Minibinder design against the ribonuclease P protein component from Deferribacterales

The site on this target, the ribonuclease P protein component from Deferribacterales, poses a problem of mixed chemistry. Greasy leucines lie among acidic and basic side chains, and its helices run into loops with exposed backbone. A binder has to cover the nonpolar parts while replacing the water it strips from the polar ones. All structures and outcomes here are computer predictions, and none has been measured.

Target sequence: MNQRLKSSERLKKKSDYLKVLRGKKCAGRLITVYWNACDCEQSRFGFITGKKVSKKAVDRNRLRRYFKEFCRKNKSLFPAKRDFVFRALPGAGKASHDEIDNEALRLVEKIASEIPADRTY

Starting binder, 93 residues: NKFARMLGIALRNMNIAMAEGHAAEVLKGIVENIEEIRKDAEVSEESLEEVDKLVARGKATQKIKDPKEREKEERKFIKQGRKLVEQVERESQ

Structure prediction before any mutation:
């Protein structure tokens, strides 16, 4: 079901952001995704779009919206019990929605491949 | 093929959840995501039928109360899903 990200699924506090930013990361050309394991009921998502990406707030808000939509539509593609922060890189300012989606999918695929799974299953 | 990639990731996450002891908590969401990505899947009609069978297994597995019996069915769900990824990859060449 495609639903809005709930408030409980959003990282809000700066301290929570900082913990994730000090954790693991997976970088592409347009996006870096930071992630950290958490003892949480559900995974949470945070988003960073700085002025180096675009001077226009409209562009930064559009990118943040693209990230939110990707996470909302694809929650089960993210490993459970983890916090994630999407950070836009300077090249993202001119990127299309499709370019953002394709890179986000590739990064999530890589993140999942880096987390140990029990091979006996 | 985008469907095969997304299904593969979802199955990987199910595997991670099994290893970490919370597969039952994530299975419903994974089945719902498979239903969602099926809507726009560019796959054969044979593969669409296999998606429907996979979803049905996932839903039946959610109803199992016994943890050991449920775990067996979760493993079958993953195995069936991986065969479907391979099938879609073969037909996409």
């Amino acid at each position: 079901m495609n639903q809005r990200l709930k408030s409980s699924e959003r990282l809000k506090k700066k301290s929570d952001y900082l913990k994730v930013l000090r954790g693991k990361k997976c970088a592409g050309r347009l996006i870096t995704v930071y992630w950290n394991a958490c003892d949480c009921e559900q995974s949470r998502f945070g988003f960073i779009t700085g002025k180096k990406v675009s001077k226009k707030a409209v562009d930064r808000n559009r990118l943040r919206r693209y990230f939110k939509e990707f996470c909302r539509k694809n929650k089960s593609l993210f490993p459970a019990k983890r916090d994630f922060v999407f950070r836009a890189l300077p090249g993202a300012g001119k990127a299309s929605h499709d370019e953002i989606d394709n890179e986000a999918l590739r990064l999530v695929e890589k993140i999942a491949s880096e987390i140990p799974a029990d091979r006996t299953y | 093929n985008k469907f095969a990639r997304m299904l593969g990731i979802a199955l990987r996450n199910m595997n991670i959840a099994m290893a970490e002891g919370h597969a039952a908590e994530v299975l419903k969401g994974i089945v719902e995501n498979i239903e969602e990505i099926r809507k726009d899947a560019e796959v054969s009609e044979e593969s669409l039928e296999e998606v429907d069978k996979l979803v049905a297994r996932g839903k039946a597995t959610q109803k199992i109360k016994d943890p050991k019996e449920r775990e067996k069915e979760e493993r079958k769900f993953i195995k069936q899903g991986r065969k479907l990824v391979e099938q879609v990859e073969r037909e996409s060449q």

In the starting model, binder helix 1 lies across target Leu77, Pro79, Leu105 and Ala112, while helix 2 meets target Ser76 and Lys81. Each variant is made from, and compared with, the best design so far, called the template. Mutations always refer to the binder.

The first variant is Ile9Ala/Asn13Arg, and its predicted binding is far worse than that of the template. In helix 1, Ile9 rests against target Leu77, Leu105 and Glu109, and Asn13 hydrogen-bonds to the backbone of target Ser76 and Leu77. The variant cannot be placed reliably on the target. Alanine may leave a gap and arginine may be too long, but their effects cannot be separated.

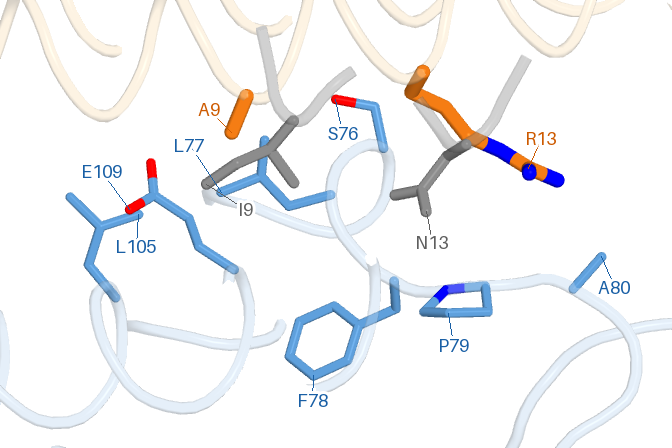
Ile9Ala/Asn13Arg near target Ser76, Leu77 and Leu105, with old side chains gray, new ones orange and target residues blue. Only one of the repeated predictions is pictured each time, with dashes for its possible hydrogen bonds; only those that persist from model to model count as bonds in the text.

The binder with Asn15His/Arg75Lys is predicted to match the template. Asn15 in helix 1 only grazes the target's C-terminal tail, whereas histidine settles against target Ala117 and Tyr121. In helix 4, Lys75 trades the arginine's faint contact with target Thr120 for one with Tyr121. Binder Ala19 loses target Asp118, so the changes may cancel. Neither mutation is kept.

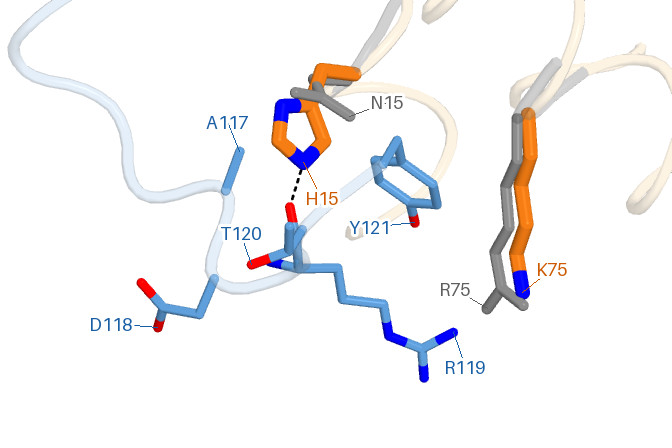
Asn15His/Arg75Lys beside target residues Ala117 to Tyr121.

With Ile16Arg, the binder's modelled hold on the target loosens. Ile16, in helix 1, covers a nonpolar patch of target Pro79, Ala112, Ile115 and Ala117. Arginine keeps only the packing with Ile115 and takes over the backbone hydrogen bonds that binder Arg12 made to Ala112 and Ile115. Binder Asn15 gains hydrogen bonds to the tail, but binder Arg75 comes close to target Arg119, a like charge. A long, charged side chain probably suits this patch poorly, and the mutation is dropped.

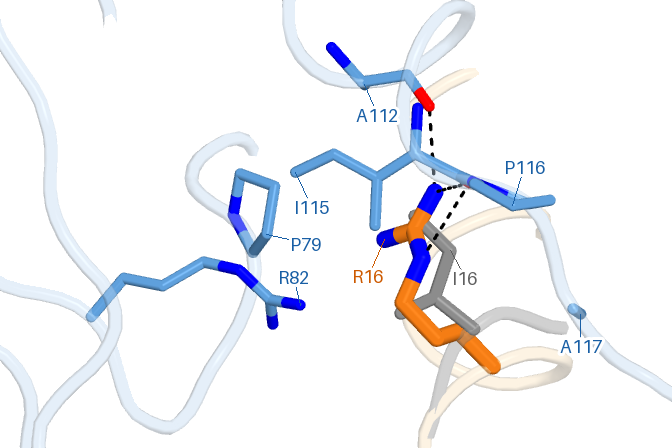
Ile16Arg among target Pro79, Ala112, Ile115 and Ala117.

If Arg75Asn goes ahead, the template is expected to be matched as a binder. The arginine only brushes target Thr120, and the shorter asparagine makes no lasting contact, so there seems to be little to lose here. The template is unchanged.

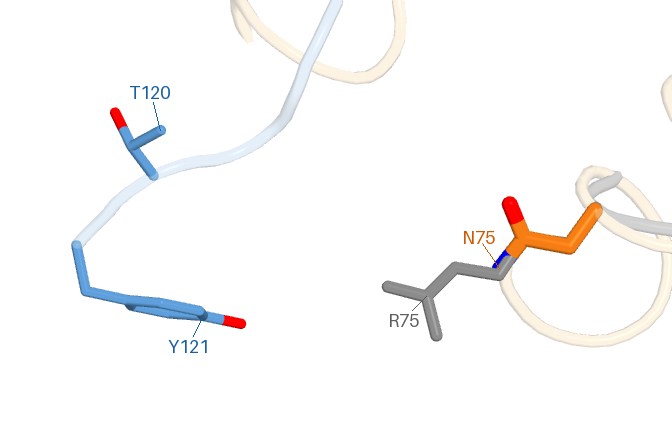
Arg75Asn near target Thr120 and Tyr121.

Predicted binding after Lys2Arg/Ile16Thr is better than that of the template. At the start of helix 1, Lys2 simply leans on target Leu105. Arginine keeps that contact, and its guanidinium group adds a salt bridge to target Asp101 and a hydrogen bond to Asn102. Thr16 gives up most of the isoleucine's packing, while binder Asn15 gains hydrogen bonds to the backbone of target Arg119 and Tyr121, and binder Arg82 to that of Tyr121. The new polar contacts plausibly outweigh the lost packing, though neither mutation can be credited alone. Both enter the template.

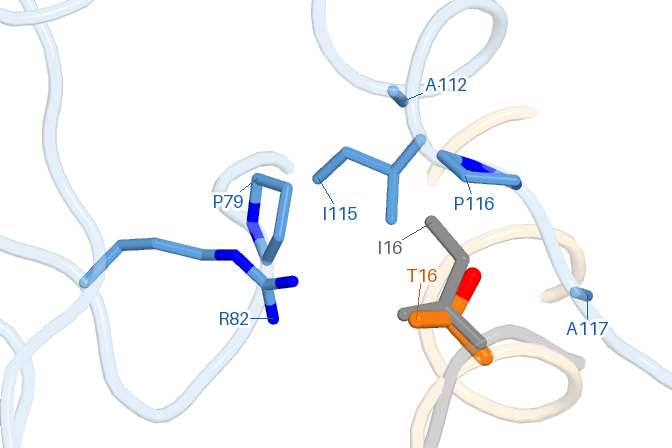
Ile16Thr with target Pro79, Arg82, Ala112 and Ile115.

The binder with Arg82Lys underperforms the template in the prediction. Binder Arg82, in helix 4, hydrogen-bonds to the backbone of Tyr121, the target's last residue. In this model the shorter lysine only skims target Thr120 and Tyr121, and the missing bond is a likely cause. The template keeps its arginine.

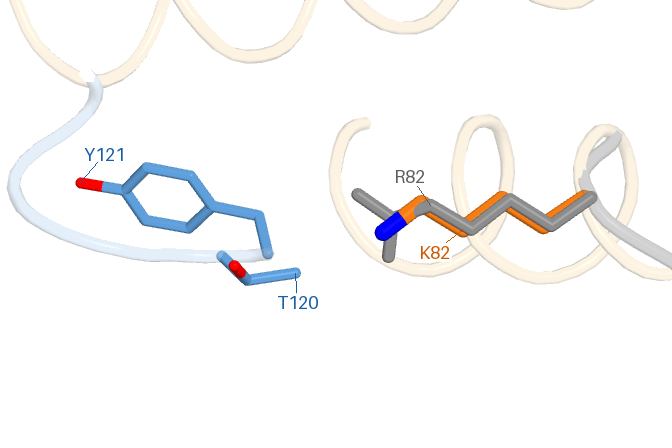
The binder's Arg82Lys next to target Thr120 and Tyr121.

With Glu35Asp/Ile37Val, the computed hold on the target is essentially unchanged. Both mutations shorten side chains in helix 2. Position 35 is clear of the target before and after, and valine gives up only a marginal contact with target Asn74. Binder Arg5 gains packing with target Glu109 as Met6 loses Leu105. The pair is not carried forward.

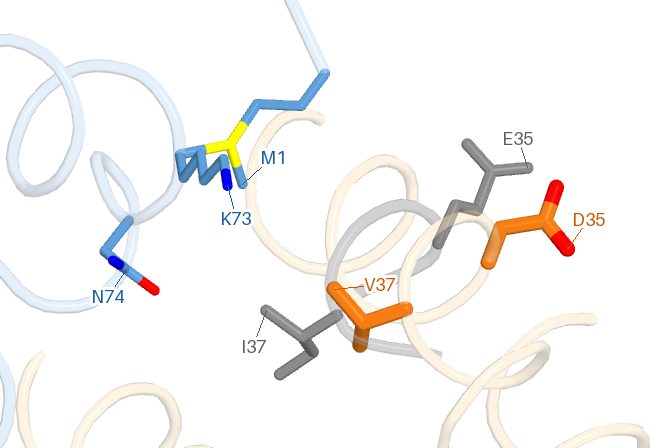
Glu35Asp/Ile37Val near target Met1, Lys73 and Asn74.

If Asn13Leu goes ahead, the template is predicted to remain by far the better binder. Leucine is close to asparagine in size and nestles against target Leu77, Phe78, Pro79 and Ala112, but it cannot hydrogen-bond to the backbone of Ser76 and Leu77. Binder Arg5, Arg12 and His22 also lose contacts. Covering backbone polar groups without giving them a partner probably costs much more than the added packing returns. Asn13 stays.

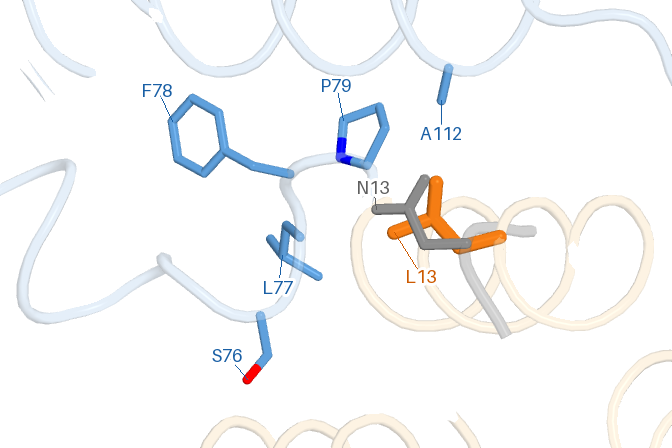
Asn13Leu against target Ser76, Leu77, Phe78, Pro79 and Ala112.

Modelled binding after Arg12Lys/Glu32Ile is on par with that of the template. Arg12, in helix 1, hydrogen-bonds to the backbone of target Ala112, Ser113 and Ile115, at the end of a target helix, whereas lysine merely lies against Ala112. In helix 2, Ile32 loses the glutamate's slight contact with target Gln3. The contacts do not explain why so little changes, and neither mutation is adopted.

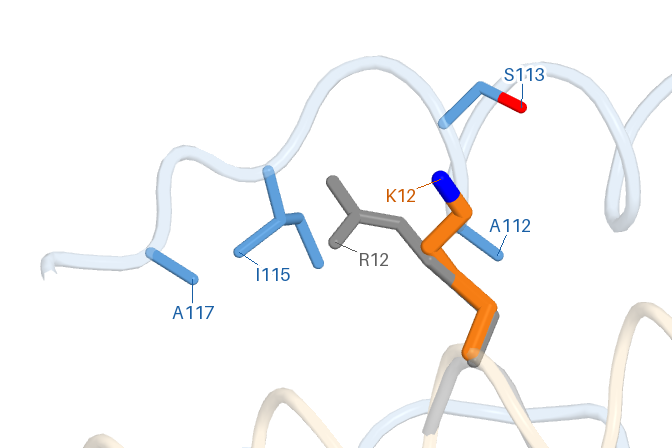
Arg12Lys by target Ala112, Ser113 and Ile115.

The binder with Glu20Tyr/Arg82Trp is predicted to fall far short of the template. Glu20, in helix 1, forms a salt bridge with target Arg82, while the binder's own Arg82 holds the backbone of target Tyr121. Both become bulky, uncharged aromatics, and no dependable complex emerges. Either change could be responsible, and both are discarded.

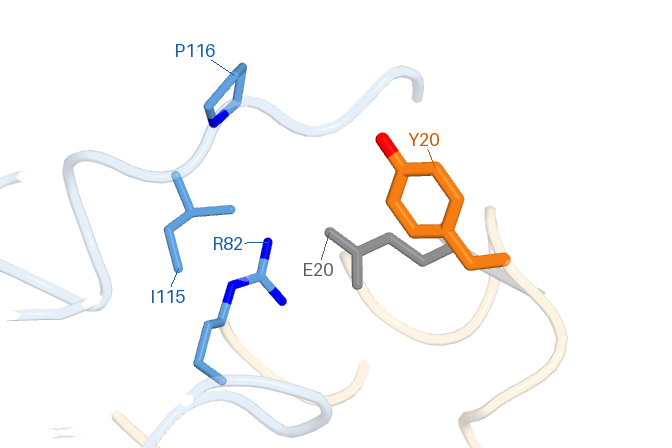
Glu20Tyr, overlaid on the template's pose, with target Arg82, Ile115 and Pro116.

With Ala10Leu/Arg82Lys, the predicted hold on the target tightens. Ala10, in helix 1, hardly reaches target Ser76 and Leu77, and the larger leucine fills in against both. In helix 2, the backbone of Gly29 and Ile30 now hydrogen-bonds to target Ser76, and Asn33 exchanges a bond to Ser76 for one to the backbone of target Lys75. This time binder Lys82 keeps the bond to target Tyr121. Since Arg82Lys alone fares worse on the same template, the leucine is the likely source of the gain. Both mutations are carried forward.

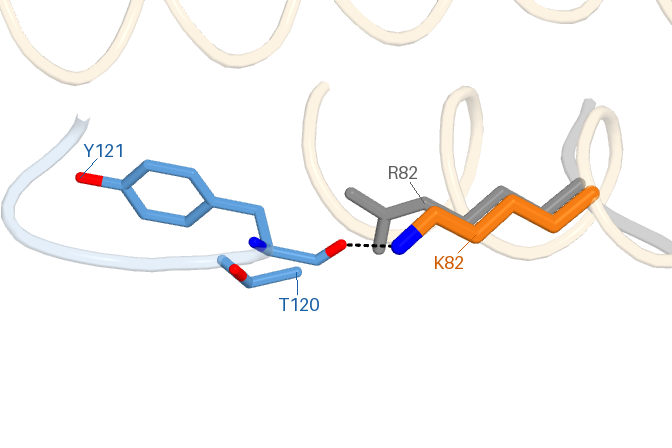
The binder's Arg82Lys with target Thr120 and Tyr121.

If Glu20Arg/Glu36Arg goes ahead, the template is expected to stay much the stronger binder. Glu20 pairs with target Arg82, and Glu36 in helix 2 lies against target Lys73, so each mutation sets a positive charge where it would face another. The model finds no trustworthy binding position. Repulsion is a reasonable guess, at either place or both, and the glutamates remain.

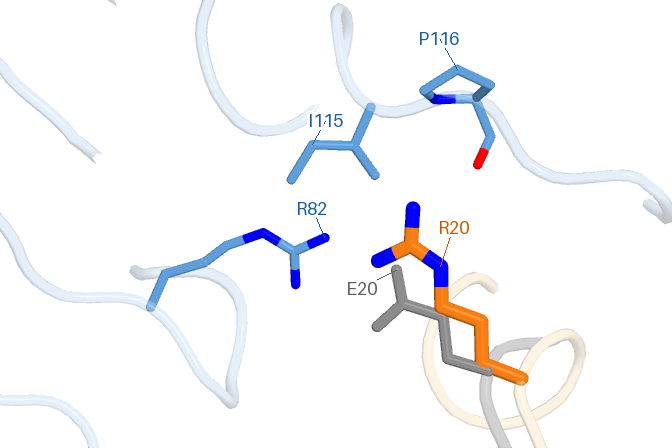
Glu20Arg, superimposed on the template's pose, near target Arg82, Ile115 and Pro116.

Computed binding after His22Tyr/Glu36Leu is worse than that of the template. His22, in helix 2, rests on target Lys81. Tyrosine keeps that contact, extends over target Ala80, and hydrogen-bonds to the Ala80 backbone and to target Arg82. Leu36 still touches target Lys73 but offers it no opposite charge. Elsewhere, binder Asn33 loses its bond to the Lys73 backbone, and Arg5 and Ile30 lose packing. These losses may outweigh the tyrosine's new contacts, and the pair is set aside.

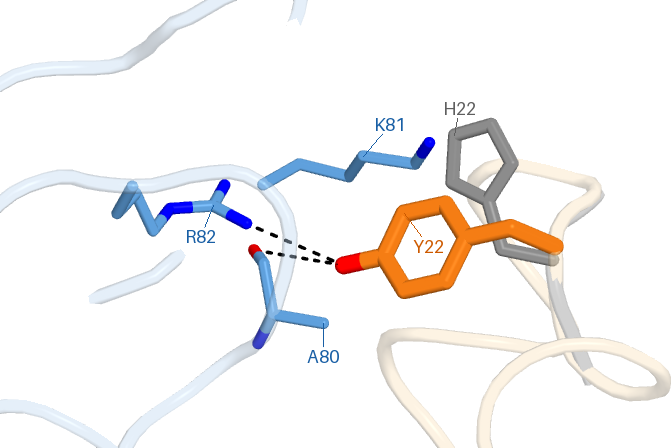
His22Tyr beside target Ala80, Lys81 and Arg82.

The binder with Asn13Leu/Glu20Asp is predicted to underperform the template by a wide margin. Leucine again removes the amide that bonds to the backbone of target Ser76 and Leu77, while aspartate keeps the charge facing target Arg82 but has less reach. The complex is too uncertain to yield contacts. Asn13Leu is already very costly alone, so this says little about aspartate. Neither is kept.

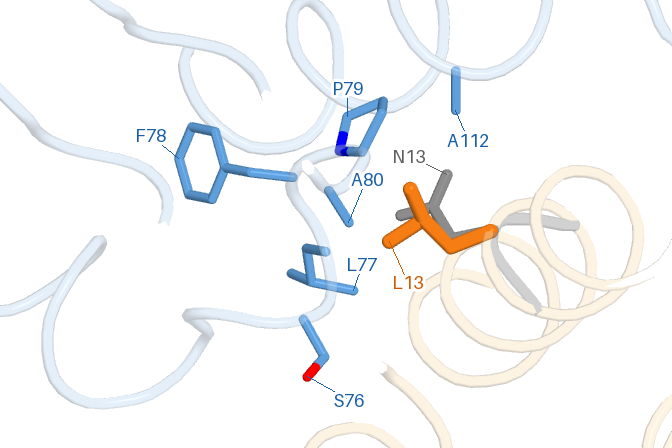
Asn13Leu, placed on the template's pose, among target Ser76, Leu77, Phe78 and Pro79.

With Glu20Lys/Glu25Leu, the modelled hold on the target loosens sharply. Glu20 and Glu25, the latter in helix 2, form salt bridges with target Arg82 and Lys81 respectively. One charge is reversed and the other removed, and no convincing complex results. This basic stretch of the target probably needs acidic partners, so the template stands.

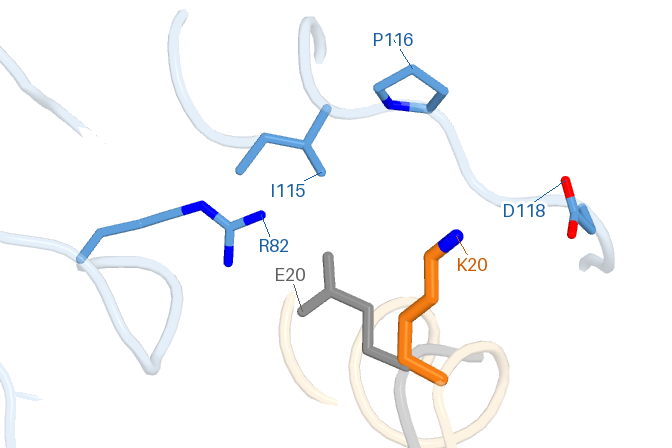
Glu20Lys, laid over the template's pose, with target Arg82, Ile115 and Asp118.

If Asn33Gln goes ahead, the template is predicted to be outperformed. Asn33, in helix 2, hydrogen-bonds to the backbone of target Lys73, Lys75 and Ser76. Glutamine carries the same amide one carbon further out, keeping the bonds to Lys73 and Ser76 and the packing with Asn74 and Ser76. The Lys75 bond goes, as do binder Ile30's contacts with Ser76 and Arg12's packing with target Ser113. The longer side chain may sit more comfortably, but the contacts do not account for the gain. The mutation is kept.

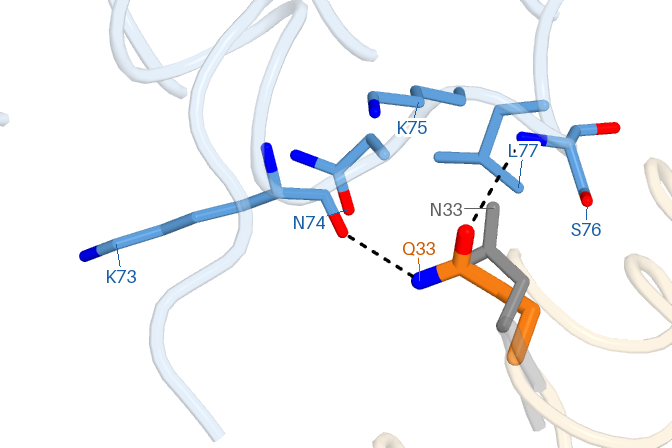
Asn33Gln along target residues Lys73 to Leu77.

The best design overall is Lys2Arg/Ala10Leu/Ile16Thr/Asn33Gln/Arg82Lys. Its interface is modelled with confidence, and its predicted binding is far better than that of the starting binder.

Final sequence: NRFARMLGILLRNMNTAMAEGHAAEVLKGIVEQIEEIRKDAEVSEESLEEVDKLVARGKATQKIKDPKEREKEERKFIKQGKKLVEQVERESQ

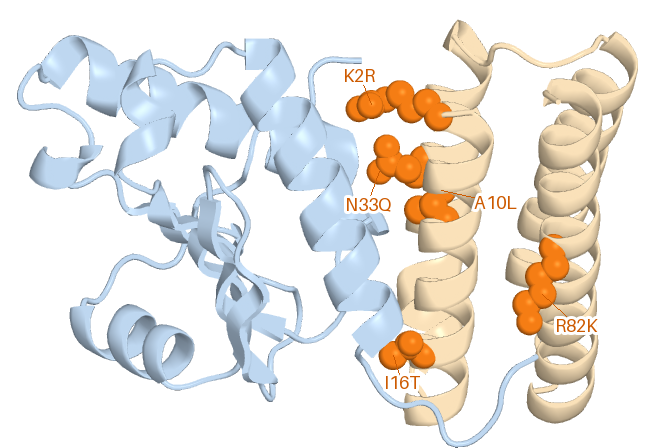
The final complex, with the target pale blue, the binder pale orange and side chains that differ from the start as orange spheres.

For this target, the predictions favor nonpolar side chains at binder positions 6, 9 and 10 around target Leu77, with leucine preferred to alanine at 10. Next to these they favor amides that satisfy the target's backbone from Lys73 to Leu77: asparagine at 13, the clearest single requirement, and glutamine at 33. Charges are best complemented, with binder Arg2 and Arg5 facing target Asp101 and Glu109, and binder Glu20 and Glu25 facing target Arg82 and Lys81, although none of these is tested alone. Binder Asn15 and a basic residue at 82 hold the backbone of the target's tail, while positions 12, 32, 35, 37 and 75 appear tolerant of the changes tried.

The predictions argue against leucine at 13, arginine at 16, and positive or aromatic residues at 20, the last on the evidence of paired mutations only. Extra contacts are not enough by themselves, especially when they come at the price of a hydrogen bond to the backbone around target Ser76.